Engineer: What is the target?

Analyst: It is an Imm33 domain-containing immunity protein from Actinomycetes, possibly just one domain of it.

Engineer: Here is its sequence: MTDEDWPLLRKRVFVSRRSHEQGLRPGYVYREHPDDDRDSGWRALVGDETDREVDDPTNVLLQDLGFLLGRWPELRPVLETDPLNGSWAWDQRTGRYSRLPAE

The starting antibody Fv, numbered sequentially along each chain, is: VH: EVQLVESGGGLVKPGGSLRLSCAASGFTVGDYFMHWVRQAPGKGLEWVSSIGTSAIFIYYADSVKGRFTISRDNSGNSLFLQMNSLRVEDTAVYYCARLAWRLRRNRDGPPKDNWGQGTLVTVSS VL: QSVLTQTPSASGTPGQRVTISCSGSRSDDNIRRVYWFQQFPGAAPQLLIYRADERPSGVPARFSGSKSDTSASLAISGLRSEDEAHYYCAAYDHFLMRVVFGGGTKVTVL

Where does it sit?

Analyst: It covers the target's acidic stretches at E32–D39 and E49–D56, the adjoining P57 and T58, and strand residues including F14, Y30 and V60. These structures, and every outcome, reflect a computed view of the interface rather than laboratory measurement.

Engineer: Take VH N106R in CDR-H3, where asparagine only grazes the target's D51.

Analyst: Predicted binding is improved, and this becomes the template. Arginine lies against the target's Y28, while VH R104 and R105 gain hydrogen bonds to Y30 and E49. VL R51 loses its salt bridge to the target's E32. The longer side chain probably helps seat the loop.

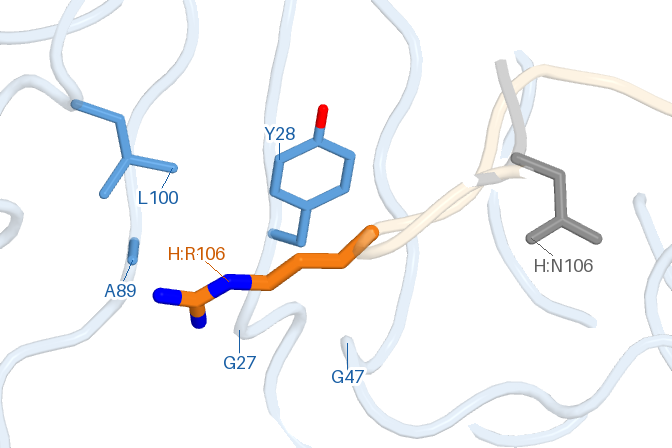
VH N106R is shown near Y28 and L100, with the old side chain gray, the new one orange and target residues blue. Each close-up shows one of several predicted models, with close polar atoms joined by dashes; a bond that most other predictions lack is treated as absent in the text.

Engineer: What about VH R102N with VL D28N? R102 forms salt bridges with the target's D51 and D55, and D28, in CDR-L1, brushes its D36.

Analyst: The design falls far behind in the prediction, with no reliable placement on the target. Removing a positive charge from that acidic pair is a plausible cause, though neither mutation is isolated.

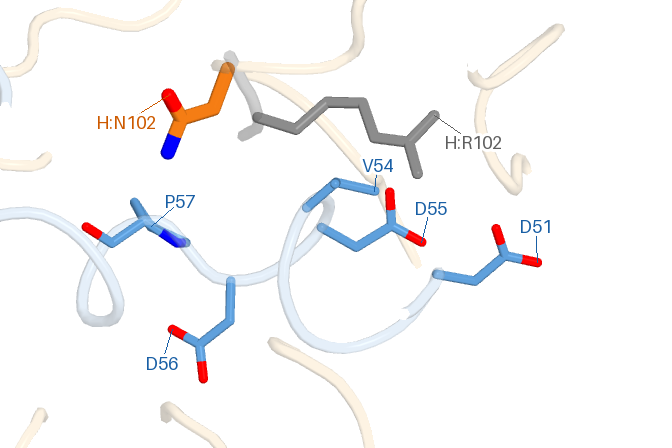
VH R102N is shown with the target's D51, V54 and D55.

Engineer: And VH R106I with VL N30K? R106 rests on the target's Y28, and N30 hardly reaches its D35.

Analyst: The modelled interaction gets much weaker, and the binder's position becomes uncertain. Isoleucine may lack arginine's reach and charge, but the lysine could also be responsible.

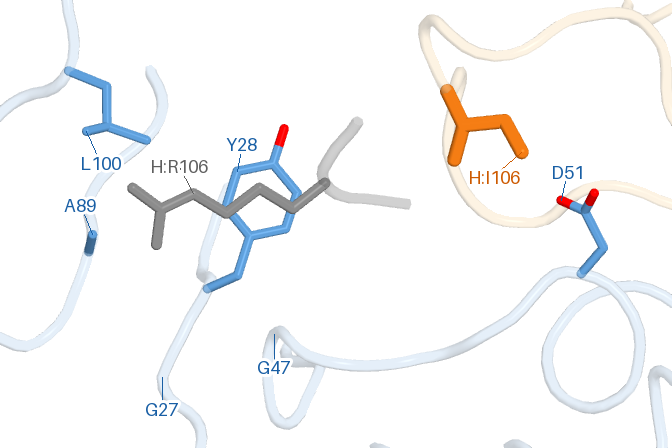
VH R106I is overlaid on the template's pose near the target's Y28 and L100.

Engineer: Consider VL R33K in CDR-L1. The arginine touches the target's F14 and pairs with E32 and D35, close to the positive R43.

Analyst: It is inferior by the score. Lysine keeps both salt bridges but leaves F14, so charge alone seems insufficient in this setting.

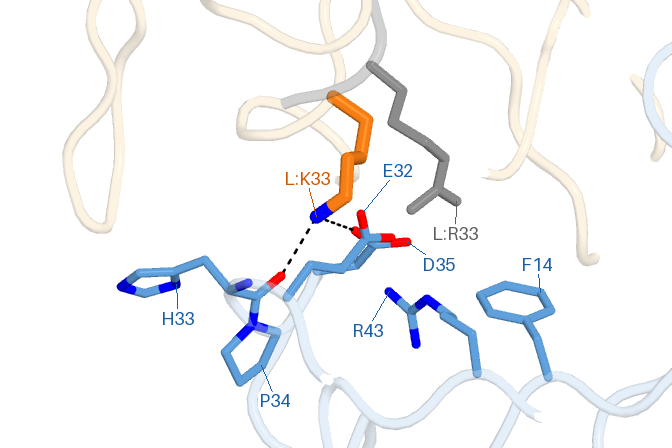
VL R33K is shown among the target's F14, E32, D35 and R43.

Engineer: How does VH L99R fare? That CDR-H3 leucine scarcely meets the target's D55.

Analyst: Predicted binding is essentially unchanged, so leucine stays. The arginine finds no lasting partner, suggesting that extra charge does little unless it reaches the target.

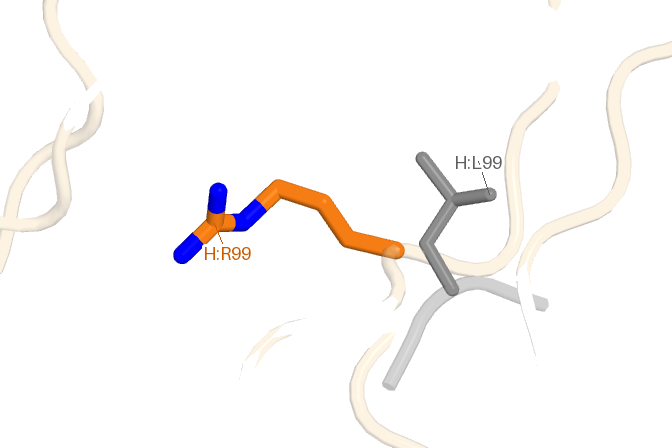
VH L99R is shown with no target residue close enough to draw.

Engineer: What happens with VH L103Q, where leucine sits against the target's F14 and V60?

Analyst: Predicted binding is reduced. Glutamine touches the same residues, but its polar amide probably suits that hydrophobic patch less well.

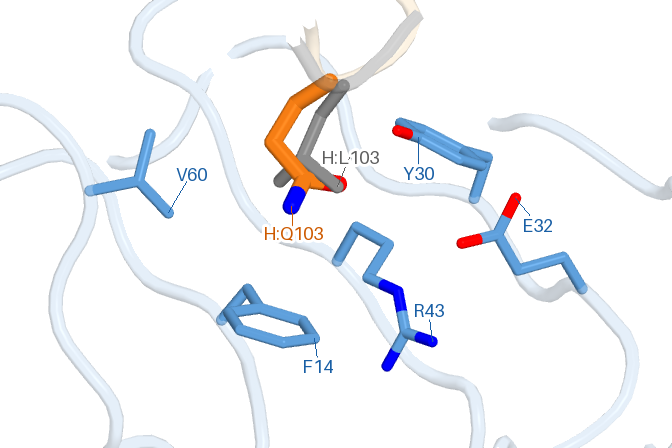
VH L103Q is shown beside the target's F14 and V60.

Engineer: And VH R104P? The arginine leans on the target's Y30 and hydrogen-bonds to it through the backbone.

Analyst: The design is far inferior by the score and has no dependable pose. Proline lacks a backbone NH and restricts the loop's shape, either of which could disrupt that contact, as could losing the arginine side chain.

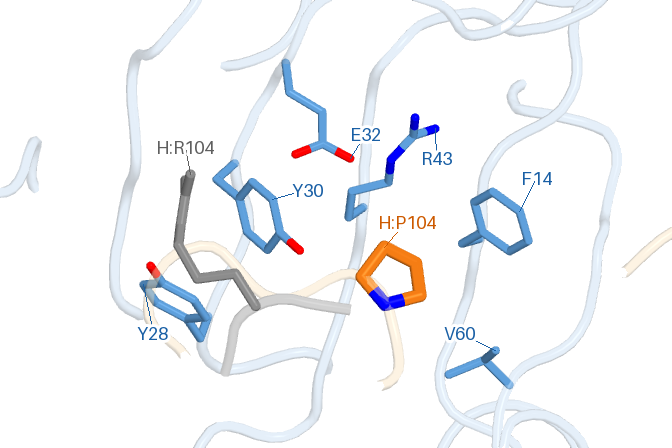
VH R104P is overlaid on the template's pose near the target's Y28 and Y30.

Engineer: Take VH R106V with VL N30D, replacing the arginine on the target's Y28 and the asparagine skimming its D35.

Analyst: Predicted binding is sharply reduced, with no trustworthy pose. Valine may be too short for Y28, and aspartate may repel the acidic loop. The two effects cannot be separated.

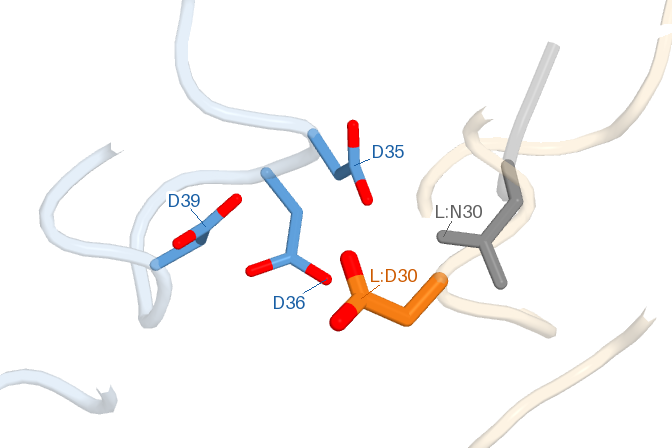
VL N30D is overlaid on the template's pose beside the target's D35, D36 and D39.

Engineer: What about VL Y92H with VL M97R in CDR-L3? Tyrosine contacts the target's P57, and methionine its T58.

Analyst: The pair comes out ahead in the prediction and carries forward. Both keep those contacts, although arginine nears the target's positive R17. VL H94 and K67 gain hydrogen bonds to the target's backbone at V60 and D35, which may help. This comparison cannot credit either mutation alone.

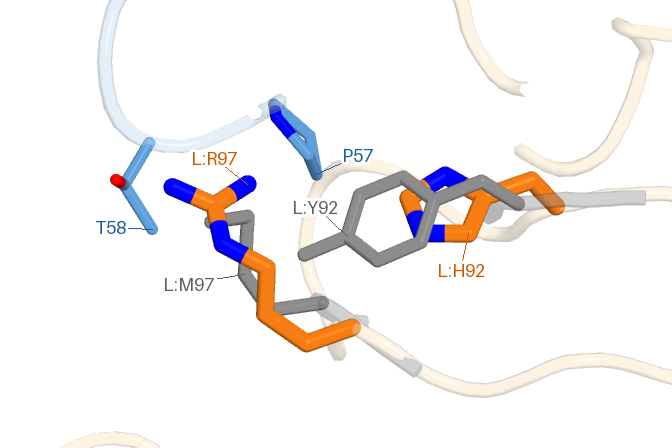
VL Y92H and M97R are shown with the target's P57 and T58.

Engineer: Then VL H92Y, the reversal? The histidine rests on the target's P57.

Analyst: The modelled interaction gets stronger, giving a new template. Tyrosine also sits on P57, perhaps offering it a broader ring, and in CDR-H2, T53, F57 and Y59 gain contacts with the target's D56, R17 and T58. Only M97R remains from the pair, so it is favorable by itself.

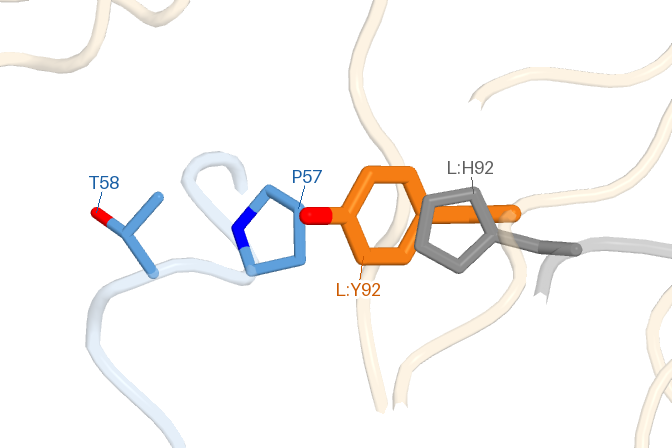
VL H92Y is shown beside the target's P57 and T58.

Engineer: How about VL H94Y? This CDR-L3 histidine lies against the target's F14 and P57.

Analyst: The design is about level by the score and is not adopted. Tyrosine extends to the target's V60 and L62, but the wider coverage brings no clear gain.

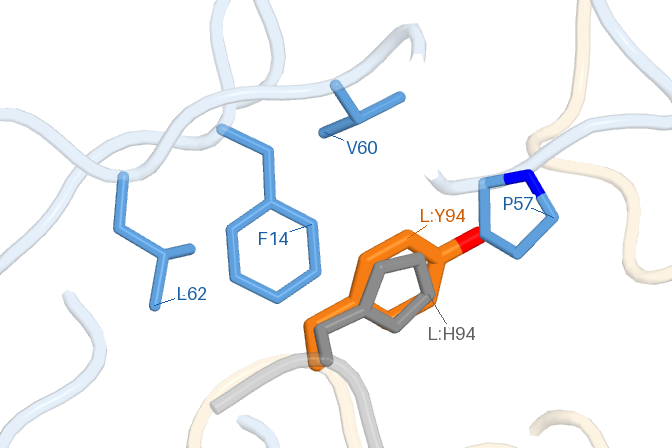
VL H94Y is shown with the target's F14, P57, V60 and L62.

Engineer: And VL R97K? In the template, arginine hydrogen-bonds to the target's backbone at P57 and V60, near R17.

Analyst: Predicted binding stays about the same, and arginine is retained. Lysine holds no persistent contact, so those hydrogen bonds seem dispensable. The contacts do not explain the advantage over methionine.

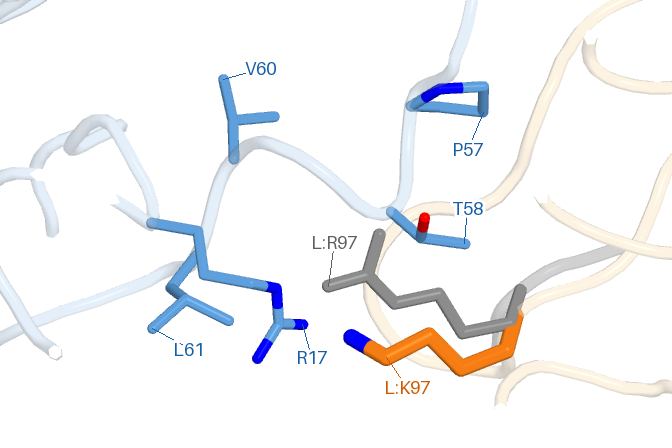
VL R97K is shown near the target's R17, P57 and V60.

Engineer: Consider VH L103W with VL D28E. Leucine covers the target's F14 and V60, while aspartate just skirts its D35 and D36.

Analyst: This comes out far behind in the prediction. Tryptophan adds contacts with the target's R43 and V54, and glutamate pairs with its R38. However, VH R102 no longer packs against D55, and VH Y59 leaves T58. The bulky ring may shift the binder, though the glutamate could contribute.

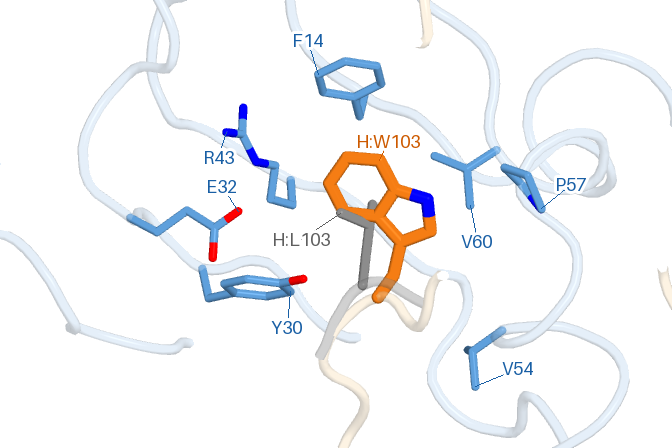
VH L103W is shown among the target's F14, R43, V54 and V60.

Engineer: What does VL R33K do on this template? Arginine still touches the target's F14 and pairs with E32 and D35.

Analyst: The modelled interaction gets weaker. Lysine loses both F14 and the salt bridge to D35, which may account for the drop.

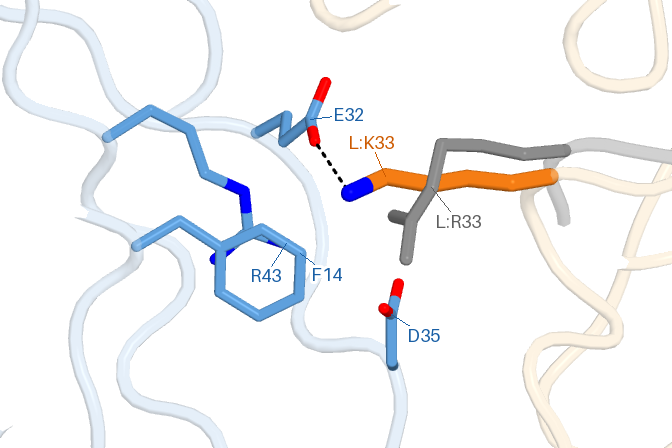
VL R33K is shown with the target's F14, E32, D35 and R43.

Engineer: And VH Y59T with VL S27G? Tyrosine rests on the target's T58, and serine, in CDR-L1, is at the fringe of its D36.

Analyst: Predicted binding is reduced. Neither replacement keeps a steady contact, and VH F57 slips off the target's R17. Losing the aromatic ring is a likely cause, but glycine might also loosen its loop.

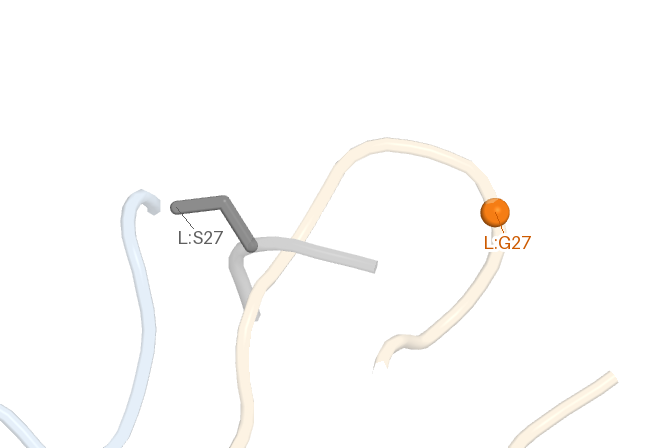
VL S27G is shown with the old binder overlaid on the new pose and no target residue close enough to draw.

Engineer: What about VL R33K and VL H94Y together? Both old residues touch the target's F14, with arginine also pairing with E32 and D35, and histidine meeting P57.

Analyst: The combination is superior by the score and becomes the template, although neither helps alone. Lysine pairs with the target's D35 and hydrogen-bonds to its H33 backbone, while tyrosine spans F14, P57, V60 and L62. Tyrosine may compensate for lysine leaving F14, but the contacts do not fully explain the gain.

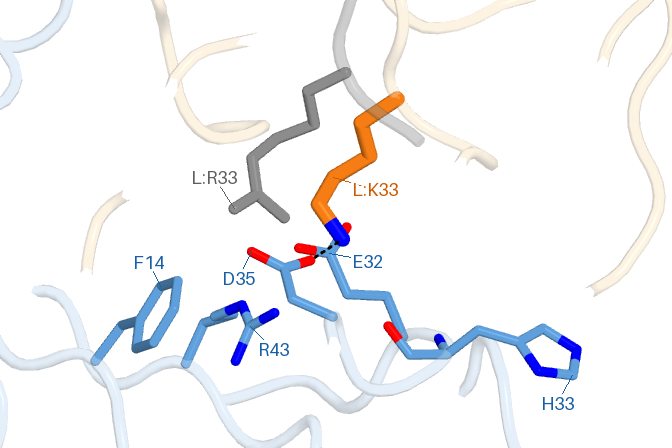
VL R33K is shown with the target's F14, E32, H33, D35 and R43.

Engineer: Which design is best overall?

Analyst: That one, which is far ahead of the start in the prediction and has a confidently modelled interface. It carries VH N106R and VL R33K, H94Y and M97R: VH: EVQLVESGGGLVKPGGSLRLSCAASGFTVGDYFMHWVRQAPGKGLEWVSSIGTSAIFIYYADSVKGRFTISRDNSGNSLFLQMNSLRVEDTAVYYCARLAWRLRRRRDGPPKDNWGQGTLVTVSS VL: QSVLTQTPSASGTPGQRVTISCSGSRSDDNIRKVYWFQQFPGAAPQLLIYRADERPSGVPARFSGSKSDTSASLAISGLRSEDEAHYYCAAYDYFLRRVVFGGGTKVTVL

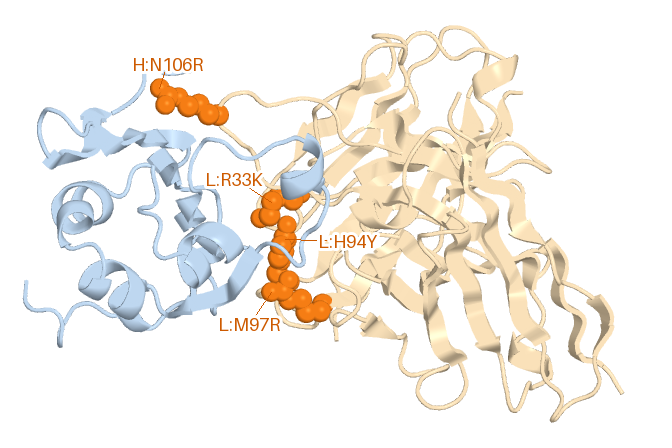
The final complex has the target in pale blue, the binder in pale orange and the mutated side chains as orange spheres.

Engineer: So what does this target want from a binder?

Analyst: The predictions favor an arginine-rich CDR-H3, with VH R102 and R105 at the target's acidic D51–D55 stretch, VH R104 on Y30 and VH R106 on Y28. Between them, VH L103 offers a medium-sized hydrophobic side chain to F14 and V60. Aromatic rings suit the surface around the target's P57 and T58, particularly VL Y92 and probably VH Y59. VL position 97 does well with arginine or lysine. VL position 33 supplies positive charge to the target's E32 and D35, with lysine favored only alongside VL Y94.

The predictions argue against proline at VH 104 and glutamine at VH 103. Less certainly, because they come paired with other mutations, they disfavor tryptophan at VH 103 and replacing VH R102 or R106 with uncharged residues.